# Side-chain swaps in a minibinder against a DUF402 domain-containing protein

The target is a DUF402 domain-containing protein. Its site combines strands bearing aromatic and aliphatic side chains, neighbouring loops, and an acidic helix. A 94-residue minibinder meets this surface with its first two helices.

Target sequence: MPDETPTVPGTPVLVNFRKWDGREHWQEPTTYLGTDEHGVWLGMRRGTTFHRPGYEVVSQADSVKLASHGGWFATFNGPGHQIQTYVDITTIGDWSRSADGFVFTLVDLDLDIVREHDGRVFIDDEDEFADHQKLFGYPDDVIQAAERDCAYVFDAVGARAEPFSGRPDDWMTQLLADV

Starting binder: MTPEEKKRHKRKLRKALRHAKEAAMSEKDGKKQQQNNVSVRKAKQKVAHAKTLDELKALARETMRMFESYLGDKLPGDKTAQPHIKALKEVLAG

Co-folded model of the target and the binder:
């Protein structure tokens, strides 16, 4: 059965990050913006609270987010945030229904790609990825996929290949118009 | 400093900075929380690129200041932070 995904802009979407052992990680409330060839686009307005066990963050910038078709999830921040692009390396996510919208569930695999507004691009948390391979017992195929996806995303972000170029600006315009 | 000592010092700094991030995340003021998170992220990058013992000692001092700033009066009694303070002092000792 194909997974159901949102179709109406404004539909609530909870991005439900998990750790490999099933414990809760970041819980990010978003709204559906639309779908294109890159995947499902979501929005989060500045001032939105999101959390993980023991911690709460208030978003300091408007952002658009991409639930991609692959093992990565991207956030593109508007003005007010030092990080321009933040990409989590993950499992391929799963869509499900909730009472008033959708949930997108994915397992965080520790590696992140960061692009700052000055253009610097780097991979973050490689040491955590190494530690968690032992702690959680990631299967070899999961490790290999995470490494391939990380290398792909790093190169694509650095080269400004879509969706890491102008496409997020289109979706940001839509997010801001929904005021 | 031997390659093994450098690797060991970097591991101590990375683990301490991972914990400093936890302390930074507990800040209630959203703007200050973001500033603290940026400082930790920049320090992690400096650790990755550090080549000399003097650089590692400077990062250990910087990381200790983060704990003092983020935890304040709670630092002496914070049992989760103390192993990292000890590890940072070991980096300072060489």
């Amino acid at each position: 059965m194909p997974d159901e995904t949102p179709t109406v802009p404004g539909t609530p979407v909870l991005v439900n990050f998990r750790k490999w052992d099933g414990r809760e990680h970041w819980q990010e409330p978003t709204t559906y913006l639309g779908t294109d060839e890159h995947g499902v686009w979501l929005g989060m307005r500045r001032g939105t609270t999101f959390h993980r066990p023991g911690y709460e963050v208030v978003s300091q910038a408007d952002s658009v987010k991409l639930a991609s078709h692959g093992g990565w999830f991207a956030t593109f921040n508007g003005p007010g945030h030092q990080i321009q692009t933040y990409v989590d390396i993950t499992t391929i996510g799963d869509w499900s229904r909730s009472a008033d919208g959708f949930v997108f569930t994915l397992v965080d695999l520790d590696l992140d790609i960061v692009r700052e507004h000055d253009g610097r691009v780097f991979i973050d948390d490689e040491d955590e990825f190494a530690d968690h391979q032992k702690l959680f017992g990631y299967p070899d195929d999961v490790i290999q996929a995470a490494e391939r996806d990380c290398a792909y995303v790093f190169d694509a972000v650095g080269a400004r290949a879509e969706p890491f170029s102008g496409r997020p600006d289109d979706w940001m315009t839509q997010l801001l118009a929904d005021v | 400093m031997t390659p093994e000592e450098k690797k060991r010092h970097k591991r101590k700094l990375r683990k301490a900075l991972r914990h400093a991030k936890e302390a930074a995340m507990s800040e209630k003021d959203g703007k200050k929380q973001q500033q603290n998170n940026v400082s930790v992220r920049k320090a992690k990058q400096k650790v990755a690129h550090a080549k000399t013992l003097d650089e590692l000692k400077a990062l250990a001092r910087e990381t200790m200041r983060m704990f003092e700033s983020y935890l304040g009066d709670k630092l002496p009694g914070d049992k989760t932070a103390q192993p990292h303070i000890k590890a940072l002092k070991e980096v300072l000792a060489g």

All structures and binding outcomes here are computational predictions, not measurements. Each mutant is compared with the parent, the best design up to that point, and every swap is in the binder.

## Q34->S + Q45->E

On helix 2, Q34 rests against target Q60, and Q45 against target F122. After both swaps, the binder is predicted to hold on far more loosely than the parent. No reliable pose emerges. A new carboxylate near target D124 may be repelled, but the swaps cannot be judged separately.

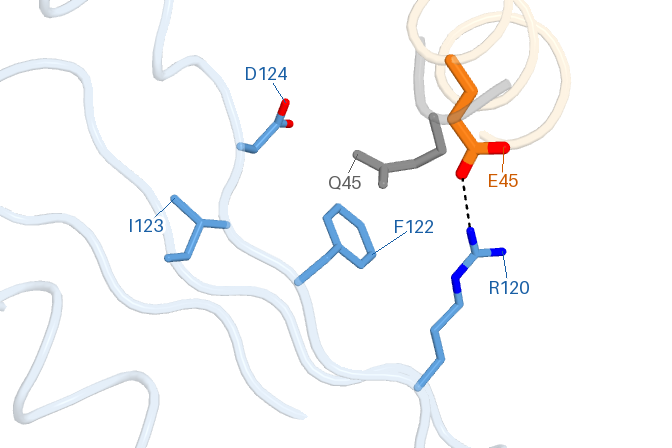
Q45->E beside target R120, F122, I123 and D124, with the old side chain gray, the new one orange and target residues blue. Throughout, dashed lines are the polar contacts of just the one model drawn; the discussion ignores those that don't recur across predictions.

## R14->G

R14, on helix 1, lies against target D127. With glycine, the binder is predicted to rank alongside the parent, which is retained. The contact almost vanishes, suggesting that it contributes little.

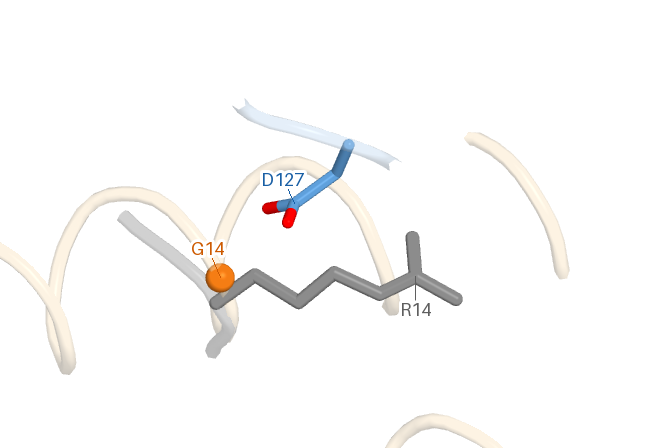
R14->G beside target D127.

## A48->K

A48, on helix 2, has no lasting target contact. Lysine makes the predicted interaction stronger and is carried forward. It hydrogen-bonds to the backbone of target I123 and forms a salt bridge with target E126, so its length and charge probably recruit partners beyond alanine's reach.

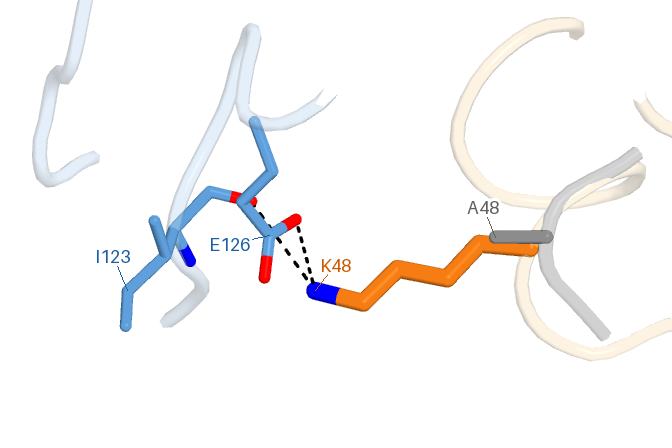
A48->K with target I123 and E126.

## Q33->I

Q33, on helix 2, hydrogen-bonds to the backbone of target E56. The isoleucine mutant is predicted to bind less avidly than the parent. I33 finds no steady partner, and new hydrogen bonds from binder E22 and Q34 apparently fail to compensate.

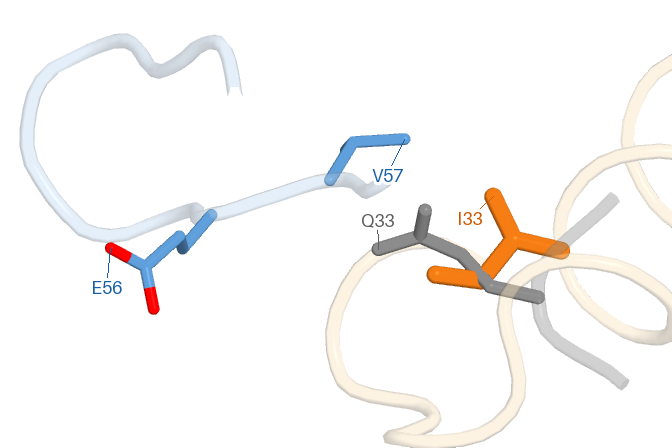
Q33->I near target E56 and V57.

## M25->L

M25, on helix 1, sits against target W26 and Y55. With leucine, the binder is predicted to hold on more tightly, and this mutant becomes the parent. The partners are unchanged; the less flexible leucine may fit these rings at a smaller entropic cost.

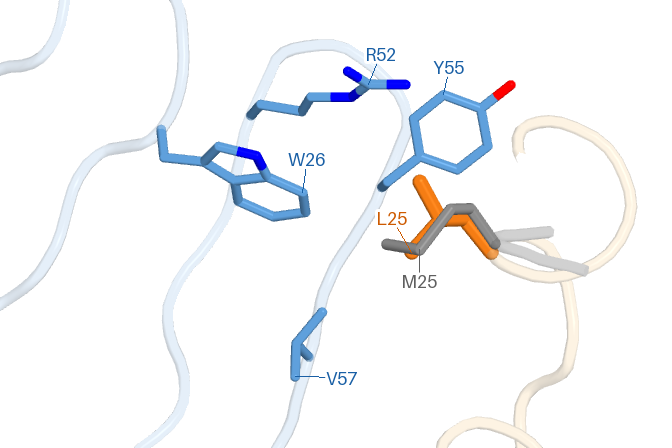
M25->L among target W26, R52, Y55 and V57.

## R18->Y

R18, on helix 1, forms salt bridges with target D127, E128 and D131. With tyrosine, the binder is expected to rank far below the parent. The complex cannot be modelled confidently, plausibly because a neutral ring cannot replace the charge facing this acidic cluster.

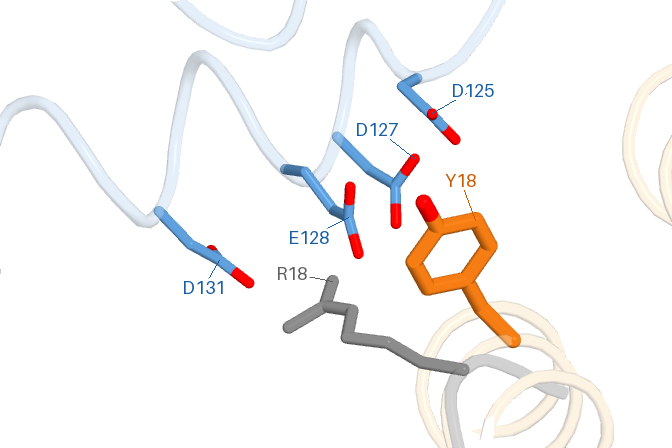
R18->Y laid onto the parent's pose, with target D125, D127, E128 and D131.

## K21->G + Q33->D

K21, on helix 1, grazes target D125, while Q33 bonds to the target's E56 backbone and touches its V57. Together the swaps make the predicted interaction much weaker, leaving no dependable pose. Glycine may destabilize the helix, and aspartate lacks glutamine's reach and hydrogen-bond donor; either could be responsible.

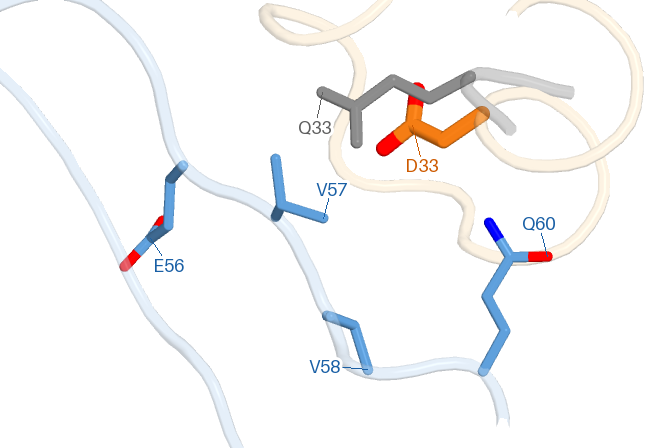
Q33->D near target E56, V57, V58 and Q60.

## K21->Y + L25->Q

K21 only brushes target D125, whereas L25 lies against target W26 and Y55. This mutant is predicted to bind far less avidly than the parent. Its placement is uncertain. A polar amide probably suits the aromatic patch poorly, although the bulky tyrosine may also contribute.

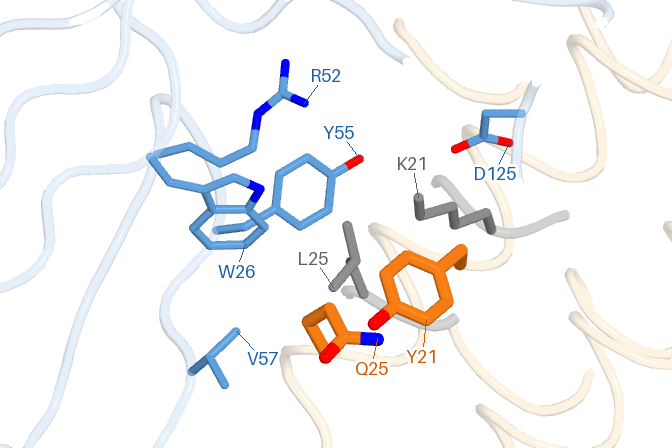
K21->Y + L25->Q with target W26, R52, Y55, V57 and D125.

## Q33->M

The parent's Q33 contacts target V57 and bonds to the backbone of target E56. After the swap, the binder is expected to hold on more loosely. Methionine keeps the V57 contact without the bond, and binder E22 stops packing against target Y55. As with isoleucine, a hydrophobic side chain seems unable to replace the amide.

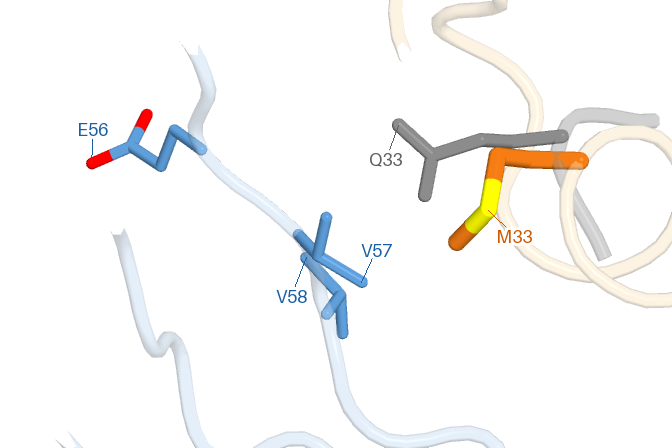
Q33->M beside target E56, V57 and V58.

## R11->A + Q45->N

R11, on helix 1, has no stable target partner, and Q45 leans on target F122. With both swaps, the binder is predicted to rank far below the parent. A11 remains unengaged and N45 still meets F122. Binder R14 loses a salt bridge to target D127, while binder K21 gains one to target D125. These contacts do not explain so large a drop.

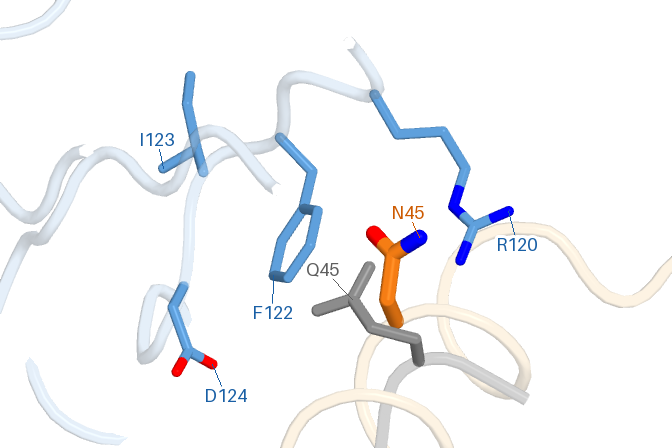
Q45->N with target R120, F122, I123 and D124.

## R11->K + G30->Q

R11 lacks a steady contact, and G30, on helix 2, just reaches target Q60. The pair makes the computed interaction much weaker. K11 stays free, while Q30 lies against target V57 and V58 and bonds to the latter's backbone. Binder K21 gains a salt bridge to target D125, but binder Q33 loses its bond to target E56, a possible cost of crowding this strand.

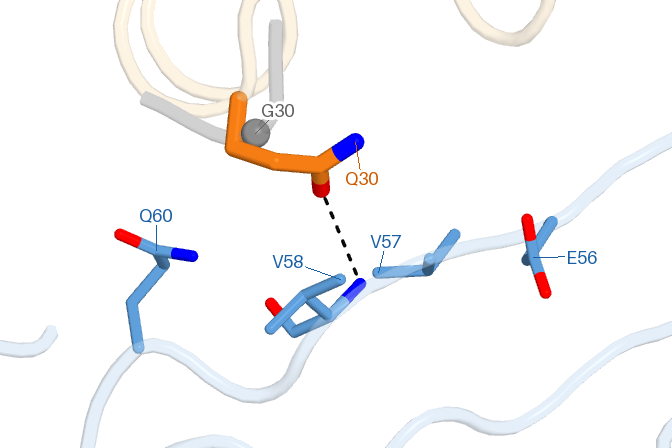
G30->Q near target E56, V57, V58 and Q60.

## S26->K

S26, on helix 1, skims target Y55. The lysine mutant is expected to bind about as well as the parent and is not kept. K26 rests on Y55 and bonds to the backbone of target G54, and binder Q34 bonds to that of target G80. Losing the salt bridge from binder R14 to target D127 may offset these gains, or they may simply be worth little.

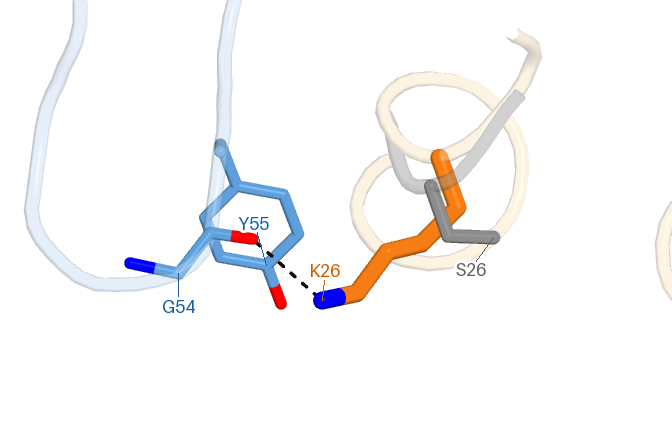
S26->K beside target G54 and Y55.

## V38->Y

V38, on helix 2, touches the target loop at Q82. With tyrosine, the binder is predicted to hold on more tightly, and the swap is kept. Y38 covers target Q82 and I83 and hydrogen-bonds to target E116, suggesting that both ring and hydroxyl help. Binder Q34 also bonds to the target's G80 backbone, and binder K42 pairs with E116, albeit near the like charge of target R120.

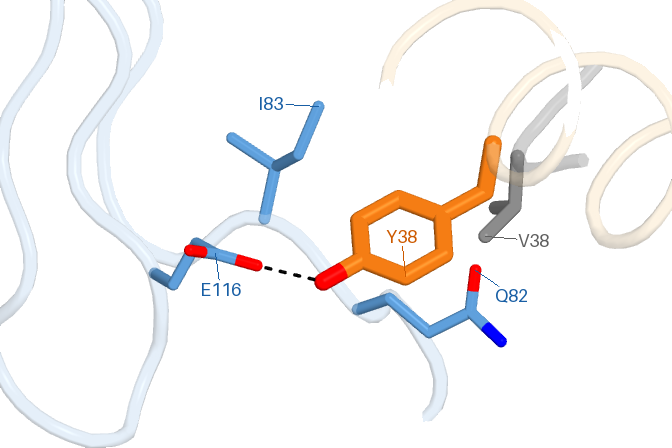
V38->Y with target Q82, I83 and E116.

## Q45->M

In this parent, Q45 touches target F122 and hydrogen-bonds to target D124 and the backbone of target I123. With methionine, the binder is expected to rank lower. Only the F122 contact survives, and binder K48 also loses its bond to I123. The amide probably supports a polar network that packing alone cannot replace.

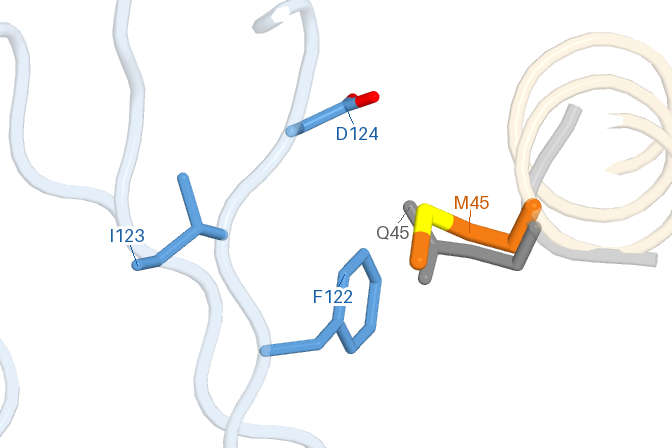
Q45->M beside target F122, I123 and D124.

## G30->Q

G30, in faint contact with target Q60, now changes alone. Relative to the parent, glutamine makes the predicted interaction much weaker. Q30 again engages target V57 and V58, while binder Q34 loses its bond to the target's G80 backbone. Both Q30 mutants sacrifice a neighbouring bond, so added bulk may disturb how helix 2 sits.

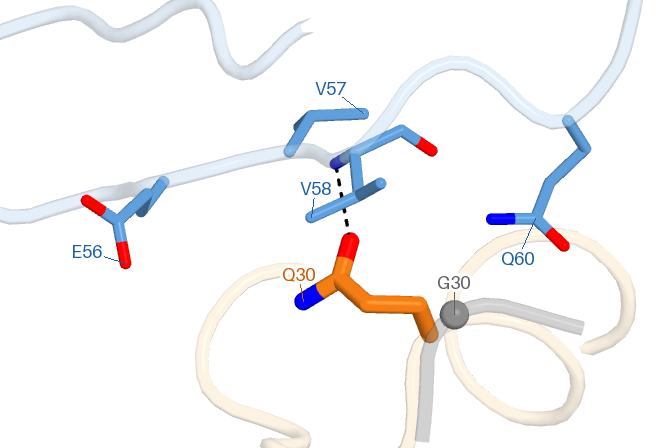
G30->Q with target E56, V57, V58 and Q60.

## K48->I

K48 links to the target's I123 backbone and E126 carboxylate. The isoleucine mutant is predicted to bind less avidly than the parent. I48 makes no persistent contact, and binder Q45 loses its bond to target D124. Like alanine, isoleucine presumably lacks the charged tip this position rewards.

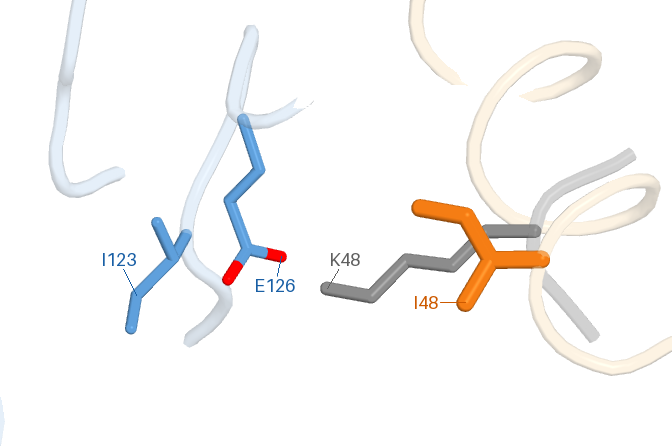
K48->I near target I123 and E126.

## E22->N

E22, on helix 1, forms a salt bridge with target R52 and both touches and hydrogen-bonds to target Y55. After the swap, the binder is expected to hold on about as tightly as the parent, which stands. N22 hydrogen-bonds to R52 and still meets Y55, so the charge appears dispensable.

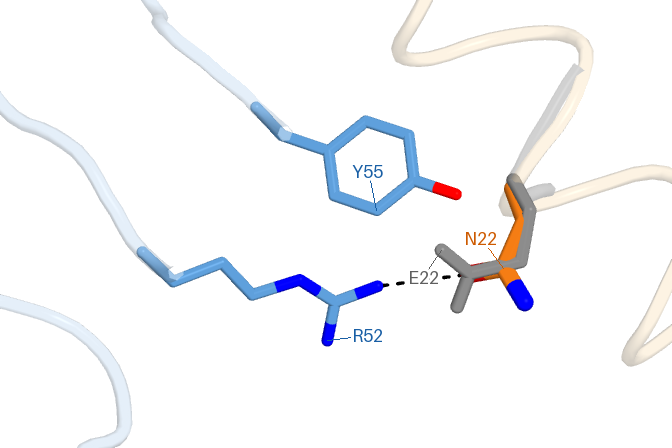
E22->N beside target R52 and Y55.

## K15->L + R41->L

K15, on helix 1, has no steady partner; R41, on helix 2, lies across target I83 and F122 and forms a salt bridge with target D124. With both leucines, the binder is predicted to rank above the parent, and both are kept. L41 packs against all three residues, while L15 grazes target D131. Binder R11 and K44 gain salt bridges to target D131 and D124, respectively, though binder Q45 loses its D124 bond. Leucine may suit the hydrophobic patch while K44 takes over the charge pairing, but neither swap is tested alone.

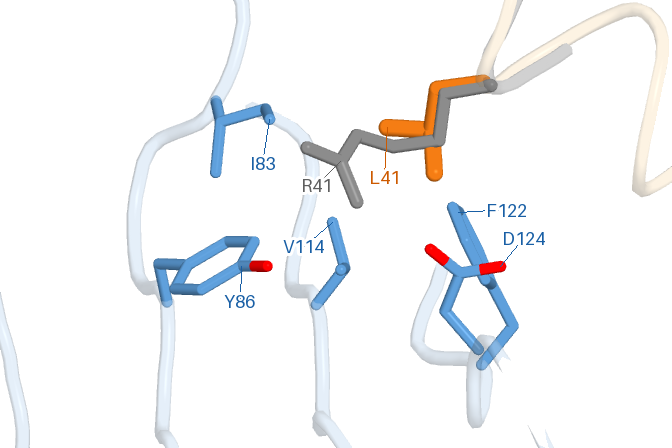
R41->L among target I83, Y86, V114, F122 and D124.

## The resulting design and the target's preferences

The best design carries K15->L + M25->L + V38->Y + R41->L + A48->K and is predicted to bind far better than the starting binder.

Final sequence: MTPEEKKRHKRKLRLALRHAKEAALSEKDGKKQQQNNYSVLKAKQKVKHAKTLDELKALARETMRMFESYLGDKLPGDKTAQPHIKALKEVLAG

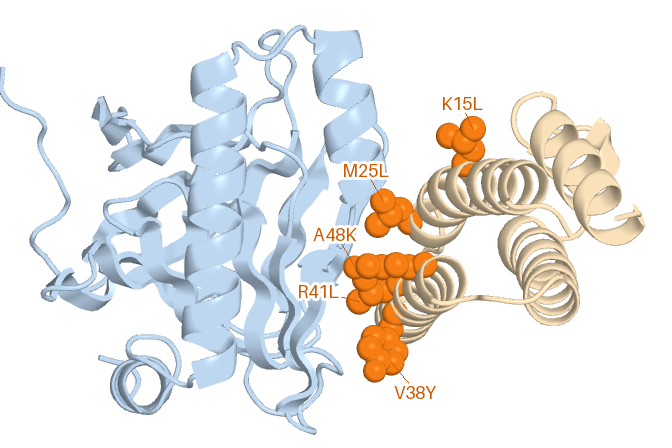
The final complex, with the target pale blue, the binder pale orange and side chains that differ from the start as orange spheres.

On helix 1, the predictions favor arginine at 18, facing the target's acidic helix, and leucine at 25, against target W26 and Y55. Positions 14, 22 and 26 tolerate the swaps tried. On helix 2, they favor glutamines at 33 and 45 and lysine at 48, all hydrogen-bonding to the backbone of target strands, with the lysine also pairing with target E126. Tyrosine is preferred at 38, and leucine at 41 is supported only together with leucine at 15.

The predictions argue against hydrophobic replacements at binder positions 33, 45 and 48, a neutral ring at 18 and, less certainly, a polar residue at 25. They also favor keeping glycine at 30, where glutamine adds contacts yet sharply weakens modelled binding.